Researcher: The target is a coiled coil domain-containing protein from Cyanophyceae: MMSTQTSMTSQIKQKSVEQKQAYEAKVKAQFEQLNAQIDELKAKAKQAKAEAAVKYESALEELYARRDATQLKLEELQQAGEDAWMELQSGFEKAWNELAQSFDNALKKLQ

The starting antibody Fv, numbered sequentially along each chain, is: VH: EVQLVESGGGLVQPGGSLRLSCAASGYFSTVLPIHWVRQAPGKGLEWIGGIIPSNGGTIFSPKFKGRFTISADTSKNTAYLQMNSLRAEDTAVYYCARPSLLNPFAYWGQGTLVTVSS VL: DIQMTQSPSSLSASVGDRVTITCRASSSVNSWFLHWYQQKPGKAPKLLIYSANKLQSGVPSRFSGSRSGTDFTLTISSLQPEDFATYYCQQDDDLPTFGQGTKVEIK

A model of the two together, with the target as the first chain:
């Protein structure tokens, strides 16, 4: 009967690992796609005229800071244990949303 | 609060073309895909494709690749569905939808009706 | 392509009844990528539950989602008059696909 209890505990742990891995894969893919777009925006900003470049530099600094913060949140989530990672989801999602808004604002300034 | 408004629907003859618009009021994410989904009268929902407005990247259901194209204009907060070589079976209400981080169709417009008839 | 099959196609129930709707995938779908929508006649679909069991903001707690094996289930614990609608499941583990829908009629 002890083997049955151990088997149930192992099955619960395996399901939690699968849920974490699927969540991480989904949000990492979204973050990597946004990173690629940030790199493209950086290249476009280098072509800006001098006056616009000052405005773009400030928006890009904000964008890079939020990218670094979001990367840190993703790393914290990835390294969190099975019981802790779900508590980190809201913090990551908030950071990601703020990064996406910062990107949209920077993009509008280049237009 | 984001509102999506589709427009450009109407009556068109078979073989014709039509361009639909999906205009967003308020916040318009350019980094997640804007999707087009249709629903034929009395039928279920069918995903057509989507576009990431910031870079123009598109993905399509295999069924619609080639006849439909999707584009976006970030300065107007608008996505477009260009439909060519229309057929009677393309008669449907066409919705645009935008995602949240975890869900591709978190928010929907009210739809625009396209009728393809002789 | 992953096909989603809903059952039943339609049902009739009384106010206060417990209603269950099942959605089965043709191949494995991770729970994070299974979603439920409500659509009332003449209206656009509305996201109800995302990632199998998470309620969208503003959705009443009488709605819940669960999974057993390859079957995903939407449950309405106590049916209300405003729950008359068609319900769709949808996956995006691969290219997005919807179930064919389940029409809920209130007696």
């Amino acid at each position: 009967m002890m083997s049955t209890q151990t088997s149930m505990t192992s099955q619960i742990k395996q399901k939690s690992v699968e849920q974490k891995q699927a969540y991480e894969a989904k949000v990492k893919a979204q973050f990597e796609q946004l990173n690629a777009q940030i790199d493209e925006l950086k290249a476009k900003a280098k072509q800006a005229k001098a006056e616009a470049a000052v405005k773009y530099e400030s928006a890009l600094e904000e964008l890079y800071a939020r990218r670094d913060a979001t990367q840190l949140k993703l790393e914290e989530l990835q390294q969190a244990g099975e019981d802790a990672w779900m508590e980190l989801q809201s913090g990551f999602e908030k950071a990601w949303n703020e990064l996406a808004q910062s990107f949209d604002n920077a993009l509008k300034k280049l237009q | 609060e984001v509102q999506l408004v589709e427009s450009g629907g109407g009556l068109v003859q078979p073989g014709g073309s039509l361009r639909l618009s999906c205009a967003a009021s308020g916040y318009f994410s350019t980094v997640l895909p804007i999707h087009w989904v249709r629903q034929a009268p009395g039928k279920g929902l069918e995903w057509i494709g989507g576009i990431i407005p910031s870079n123009g990247g598109t993905i399509f259901s295999p069924k619609f690749k080639g006849r439909f194209t999707i584009s976006a204009d970030t300065s107007k907060n608008t996505a477009y569905l260009q439909m060519n070589s229309l057929r009677a079976e393309d008669t449907a209400v066409y919705y645009c939808a935008r995602p949240s981080l975890l869900n591709p169709f978190a928010y929907w417009g009210q739809g625009t009706l396209v009728t393809v008839s002789s | 392509d992953i096909q989603m099959t809903q059952s039943p196609s339609s049902l009739s129930a009384s106010v206060g009844d417990r209603v269950t709707i099942t959605c089965r995938a043709s191949s494995s779908v991770n729970s994070w990528f299974l979603h439920w929508y409500q659509q009332k006649p003449g209206k656009a679909p509305k996201l109800l539950i995302y990632s199998a069991n998470k309620l969208q903001s503003g959705v009443p707690s009488r709605f819940s989602g669960s999974r057993s094996g390859t079957d995903f289930t939407l449950t309405i614990s106590s049916l209300q008059p405003e729950d008359f609608a068609t319900y769709y499941c949808q996956q995006d583990d691969d290219l997005p696909t919807f179930g064919q829908g389940t029409k809920v009629e209130i007696k």

Modeller: All the structures and binding changes here are computed predictions, not experimental observations.

Researcher: What happens with heavy-chain phenylalanine 28 to leucine and serine 54 to arginine? Phe28 grazes target Asp104, while Ser54 hydrogen-bonds to target Gln37 and rests against Phe103.

Modeller: The pair is predicted to diminish binding, so the starting design remains the parent. No reliable pose emerges. Arginine may suit the partly hydrophobic surface around target Phe103 poorly, but either mutation could be responsible.

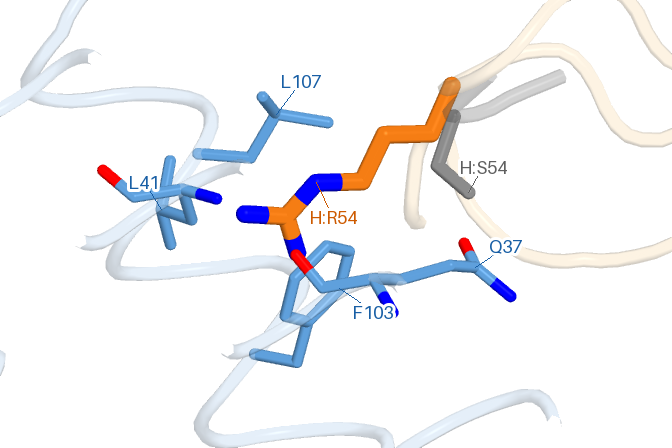
Heavy-chain serine 54 to arginine, overlaid on the parent's pose near target Gln37 and Phe103, with the old side chain gray, the new orange and target residues blue. These views use one predicted model apiece and draw its polar contacts as dashes; the text counts only contacts that most of the models share.

Researcher: What about heavy-chain tyrosine 27 to histidine and serine 29 to arginine? Tyr27 lies against target Gln101 and hydrogen-bonds to Asp104, which Ser29 only brushes.

Modeller: The modelled interaction gets stronger, and this becomes the parent. His27 hydrogen-bonds to target Gln101, while Arg29 meets target Ala100 and forms a salt bridge with Asp104. Pairing opposite charges plausibly helps, though the mutations share the credit.

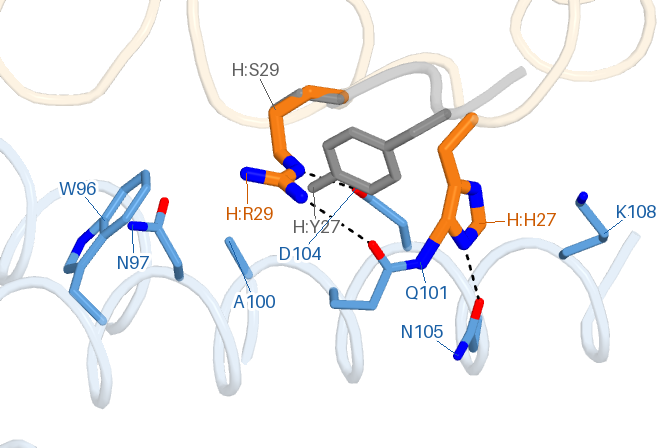
Heavy-chain tyrosine 27 to histidine and serine 29 to arginine, beside target Ala100, Gln101 and Asp104.

Researcher: Consider heavy-chain histidine 27 to tyrosine and serine 54 to threonine, with light-chain serine 31 to asparagine. His27 bonds to target Gln101, Ser54 to Gln37, and Ser31 skims Gln19.

Modeller: This design is predicted to bind more weakly and is dropped. Its placement is uncertain, so contacts cannot tell us why.

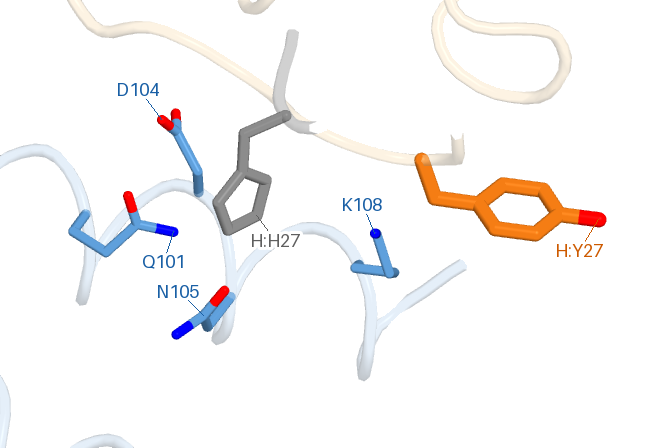
Heavy-chain histidine 27 to tyrosine, overlaid on the parent's pose near target Gln101 and Asp104.

Researcher: And heavy-chain threonine 30 to valine, asparagine 55 to serine and leucine 101 to proline? Thr30 hydrogen-bonds to target Asp104, Asn55 is peripheral, and Leu101 nestles against target Val27, Gln30, Glu93 and Trp96.

Modeller: They are expected to reduce affinity sharply, with no dependable pose, so the parent stays. Valine lacks threonine's hydrogen-bonding hydroxyl, and proline could distort CDR-H3 while giving up leucine's hydrophobic reach.

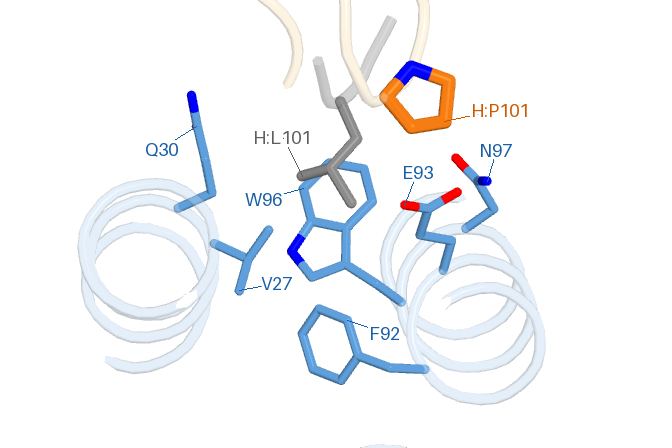
Heavy-chain leucine 101 to proline, overlaid on the parent's pose near target Val27 and Trp96.

Researcher: Take heavy-chain histidine 27 to serine, leucine 101 to histidine and leucine 102 to asparagine. His27 contacts target Gln101 and Asp104, and the leucines cover target Tyr23, Val27 and Trp96.

Modeller: The modelled interaction gets much weaker, and none is kept. The complex is too uncertain to read, but polar side chains probably cover that greasy patch poorly.

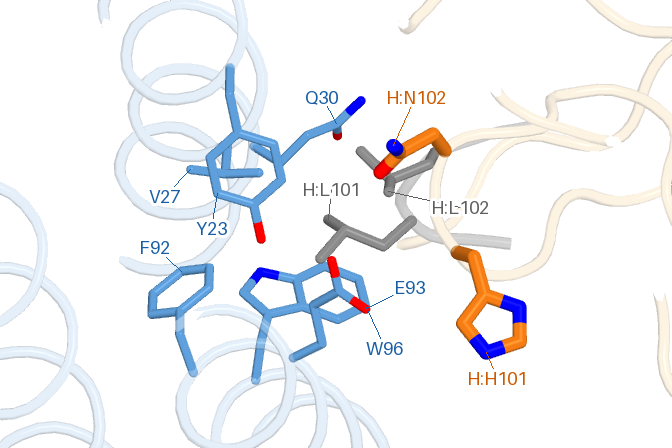
Heavy-chain leucine 101 to histidine and leucine 102 to asparagine, overlaid on the parent's pose near target Tyr23 and Trp96.

Researcher: How about heavy-chain phenylalanine 28 to tryptophan, threonine 30 to aspartate and leucine 32 to tyrosine? Phe28 brushes target Asp104, Thr30 bonds to it, and Leu32 leans on target Trp96.

Modeller: That is predicted to impair binding severely and is set aside. Without a trustworthy pose, I can only suggest that Asp30 repels target Asp104, or that the larger rings crowd CDR-H1.

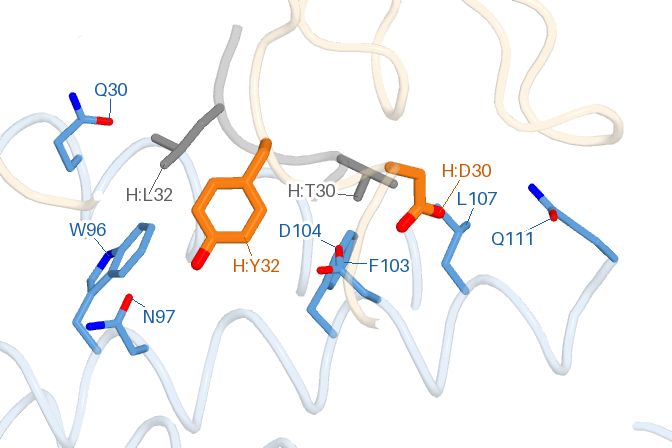
Heavy-chain leucine 32 to tyrosine and threonine 30 to aspartate, overlaid on the parent's pose near target Trp96 and Asp104.

Researcher: What of heavy-chain arginine 29 to lysine with light-chain aspartate 92 to serine? They form salt bridges with target Asp104 and Lys26, respectively.

Modeller: Predicted binding is greatly diminished, so the parent stands. No convincing pose appears. Lysine preserves the positive charge, whereas serine removes a negative partner for target Lys26, a plausible but unproven cause.

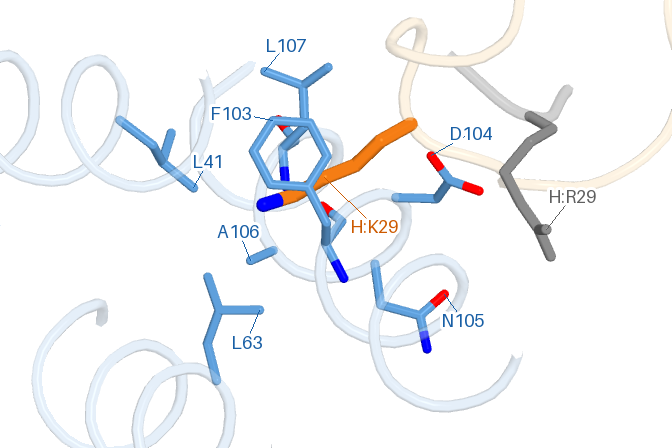
Heavy-chain arginine 29 to lysine, overlaid on the parent's pose near target Phe103 and Asp104.

Researcher: Suppose heavy-chain arginine 29 to lysine comes with valine 31 to glycine and leucine 102 to valine? Arg29 pairs with target Asp104, Val31 sits among Leu34, Gln37, Trp96 and Phe103, and Leu102 meets target Tyr23.

Modeller: Expect much lower affinity, and we keep none of them. The pose is unresolved, but shrinking Val31 and Leu102 could leave hydrophobic target surface uncovered.

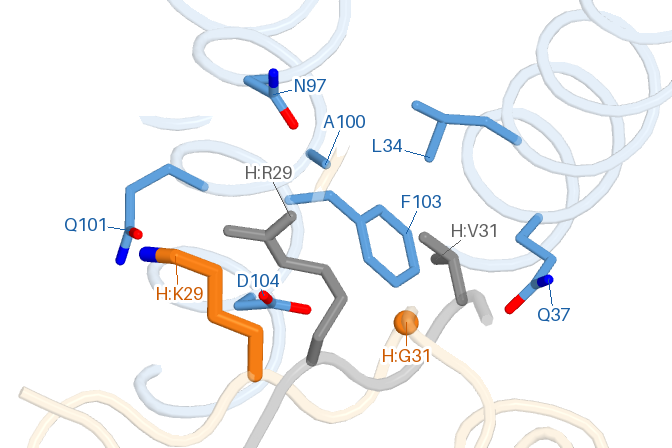
Heavy-chain valine 31 to glycine and arginine 29 to lysine, overlaid on the parent's pose near target Leu34, Phe103 and Asp104.

Researcher: What about heavy-chain histidine 27 to tyrosine and serine 54 to phenylalanine, with light-chain serine 31 to aspartate? His27 bonds to target Gln101, Ser54 to Gln37, and Ser31 skims Gln19.

Modeller: These are predicted to boost binding, giving a new parent. Phe54 spreads across target Gln37, Glu40, Leu41, Phe103 and Leu107, and Asp31 forms a salt bridge with target Lys15. Tyr27 rests on target Gln101, while heavy-chain Arg29 loses its salt bridge. Tyr27 also appeared in the design with Thr54 and Asn31, so the difference probably comes from the ring's hydrophobic coverage, the new charge pair, or both.

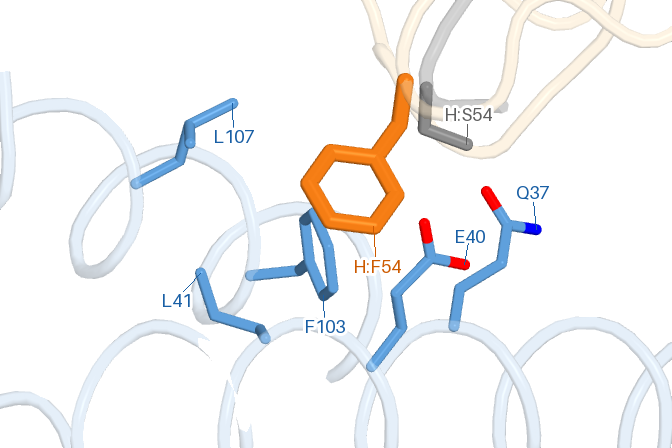
Heavy-chain serine 54 to phenylalanine, beside target Gln37, Leu41, Phe103 and Leu107.

Researcher: And heavy-chain arginine 29 to serine, serine 100 to lysine and proline 104 to isoleucine? Arg29 now touches target Ala100 and bonds to Gln101, while the other two make no consistent contact.

Modeller: This design is predicted to bind far more tightly and becomes the parent. Lys100 forms a salt bridge with target Glu93, while Ser29 and Ile104 make only glancing contact. Heavy-chain Tyr27 gains hydrogen bonds to target Asp104 and the backbone of Ala100 and Gln101. The charge pair and a better-seated CDR-H1 are likely contributors, though no mutation is isolated.

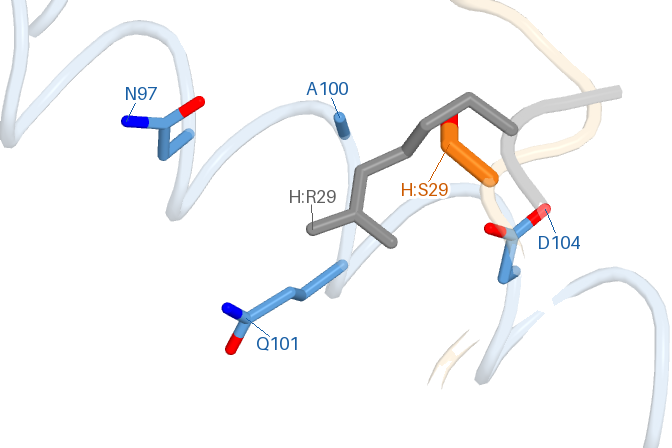
Heavy-chain arginine 29 to serine, beside target Ala100, Gln101 and Asp104.

Researcher: Consider heavy-chain leucine 102 to phenylalanine with light-chain asparagine 53 to glycine. Leu102 now contacts target Tyr23, Lys26, Val27 and Gln30, and its backbone bonds to Gln30. Asn53 has no regular target partner.

Modeller: The modelled interaction weakens greatly, so both are discarded. Phe102 touches the same residues but loses the backbone bond. Heavy-chain Leu101 leaves target Val27, and light-chain Lys54 leaves target Trp85. The bulkier ring may displace its neighbours, or glycine may loosen CDR-L2.

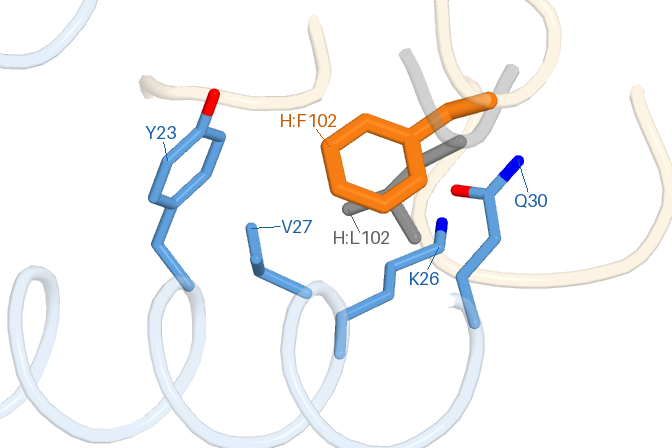
Heavy-chain leucine 102 to phenylalanine, beside target Tyr23, Lys26, Val27 and Gln30.

Researcher: How about heavy-chain valine 31 to tyrosine, with light-chain asparagine 53 to histidine and aspartate 93 to tryptophan? Val31 fits against target Leu34, Gln37, Ala100 and Phe103, Asn53 lacks a steady contact, and Asp93 pairs with target Lys26.

Modeller: Together they are predicted to impair binding badly, leaving the parent in place. There is no reliable pose, but tyrosine may overfill valine's niche, and tryptophan cannot replace the salt bridge.

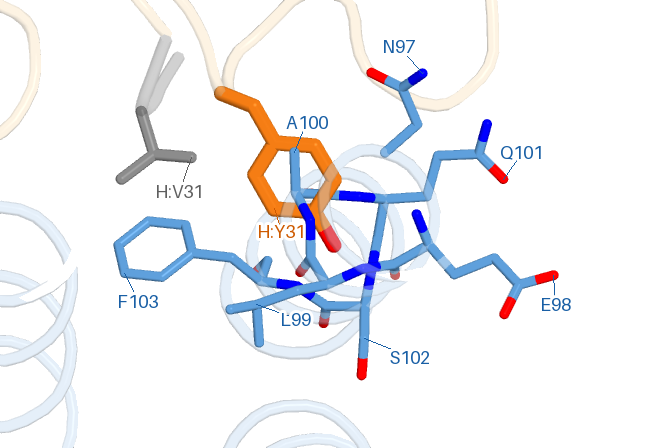
Heavy-chain valine 31 to tyrosine, overlaid on the parent's pose near target Ala100 and Phe103.

Researcher: Take heavy-chain proline 33 to valine and leucine 102 to isoleucine, plus light-chain tyrosine 50 to arginine. Pro33 grazes target Gln30, Leu102 spans target Tyr23 to Gln30, and Tyr50 rests on target Trp85.

Modeller: A large reduction in affinity is expected, so none carries forward. The placement is doubtful. Losing the aromatic contact with target Trp85 could matter, as could altered loop shapes.

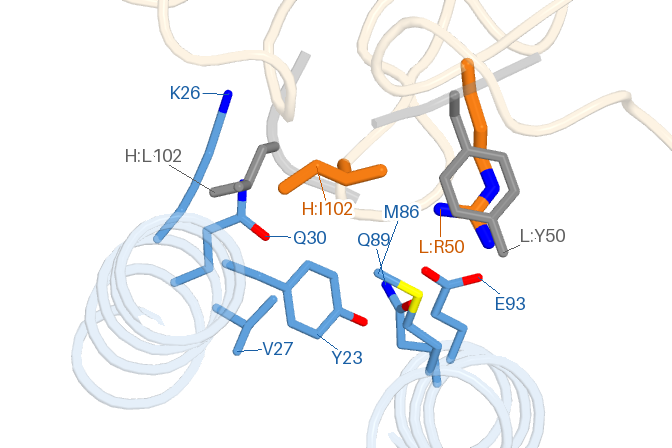
Heavy-chain leucine 102 to isoleucine and light-chain tyrosine 50 to arginine, with target Tyr23, Val27, Met86 and Gln89.

Researcher: What of heavy-chain serine 29 to tyrosine, valine 31 to asparagine and isoleucine 52 to valine? Ser29 brushes target Ala100 and Asp104, Val31 sits against Leu34 and Phe103, and Ile52 skims target Gln37.

Modeller: Predicted binding is essentially unchanged, and the parent stays. Tyr29 bonds to target Gln101 and, through its backbone, Asp104, but heavy-chain Tyr27 loses its hydrogen bonds there. Asn31 still touches target Leu34 and Phe103, and Val52 remains marginal. Gains and losses seem to cancel.

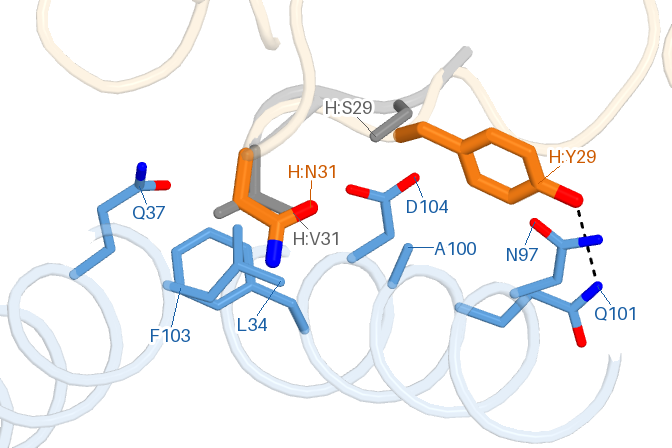
Heavy-chain valine 31 to asparagine and serine 29 to tyrosine, beside target Leu34, Gln101 and Phe103.

Researcher: And heavy-chain phenylalanine 54 to glutamine, with light-chain asparagine 30 to serine and tyrosine 50 to leucine? Phe54 covers target Gln37, Glu40, Phe103 and Leu107, Asn30 bonds to target Gln19's backbone, and Tyr50 meets Trp85.

Modeller: The design is predicted to bind much more weakly and is dropped. Gln54 hardly reaches the target, Ser30 loses the hydrogen bond, and Leu50 no longer holds target Trp85. Light-chain Asp93 also loses its salt bridge. Removing aromatic packing from both chains probably contributes.

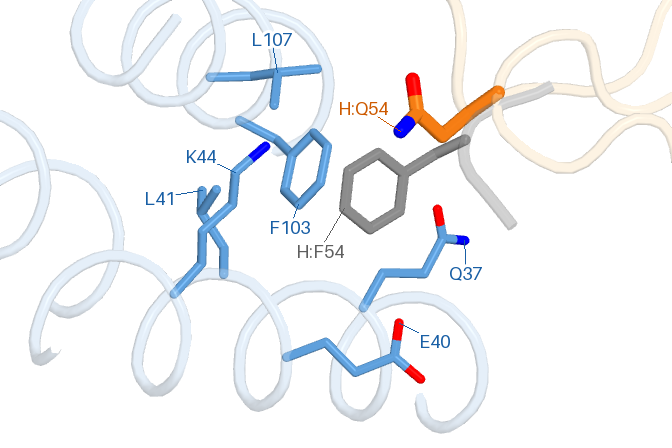
Heavy-chain phenylalanine 54 to glutamine, beside target Gln37, Phe103 and Leu107.

Researcher: What about heavy-chain lysine 100 to aspartate and leucine 102 to tyrosine, with light-chain asparagine 30 to leucine? Lys100 pairs with target Glu93, Leu102 spans target Tyr23 to Gln30, and Asn30 bonds to target Gln19.

Modeller: The modelled interaction gets far weaker, with no credible pose, so the parent stands. Asp100 would put a like charge by target Glu93, Tyr102 may be too bulky, and Leu30 has no hydrogen-bonding side chain.

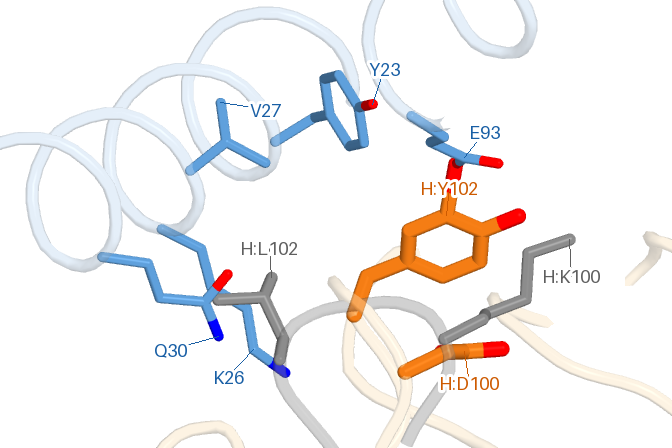
Heavy-chain leucine 102 to tyrosine and lysine 100 to aspartate, overlaid on the parent's pose near target Tyr23 and Glu93.

Researcher: Which design comes out best overall?

Modeller: The current parent, predicted to bind far more tightly than the start, with a confidently modelled interface. It carries heavy-chain Phe54, Lys100 and Ile104 and light-chain Asp31: VH: EVQLVESGGGLVQPGGSLRLSCAASGYFSTVLPIHWVRQAPGKGLEWIGGIIPFNGGTIFSPKFKGRFTISADTSKNTAYLQMNSLRAEDTAVYYCARPKLLNIFAYWGQGTLVTVSS VL: DIQMTQSPSSLSASVGDRVTITCRASSSVNDWFLHWYQQKPGKAPKLLIYSANKLQSGVPSRFSGSRSGTDFTLTISSLQPEDFATYYCQQDDDLPTFGQGTKVEIK

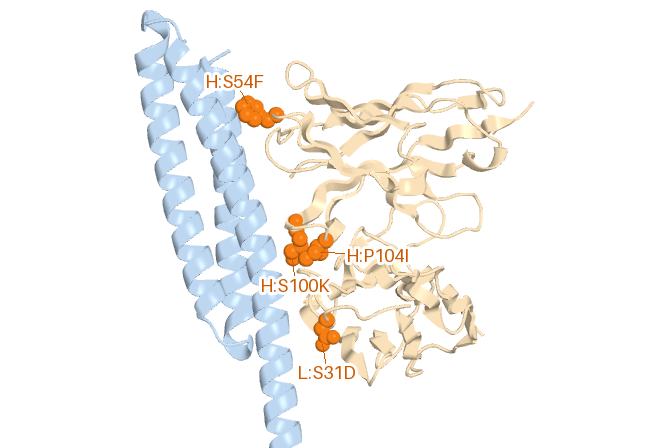
The whole final complex, with the target pale blue, the binder pale orange and side chains that differ from the start as orange spheres.

Researcher: What does this target want from a binder?

Modeller: The predictions favor hydrophobic coverage of its helices, supported by polar partners. On the heavy chain, that means aromatic Phe54 against target Phe103 and Leu107, a compact residue at 31 by target Leu34, and leucines at 32, 101 and 102 over target Trp96, Val27 and Tyr23. Heavy-chain Tyr27 and Thr30 offer hydroxyls to target Asp104, and Lys100 complements target Glu93.

On the light chain, they favor aromatic Trp32, Phe33 and Tyr50 around target Tyr23 and Trp85, hydrogen-bonding Asn30 at target Gln19, and acidic Asp93 by target Lys26.

They argue against acids facing target Glu93 or Asp104, losing the acidic partners of target Lys26, stripping aromatic contacts, and replacing the CDR-H3 leucines, even with similar residues. Since mutations always came in groups, each single-position preference remains an inference.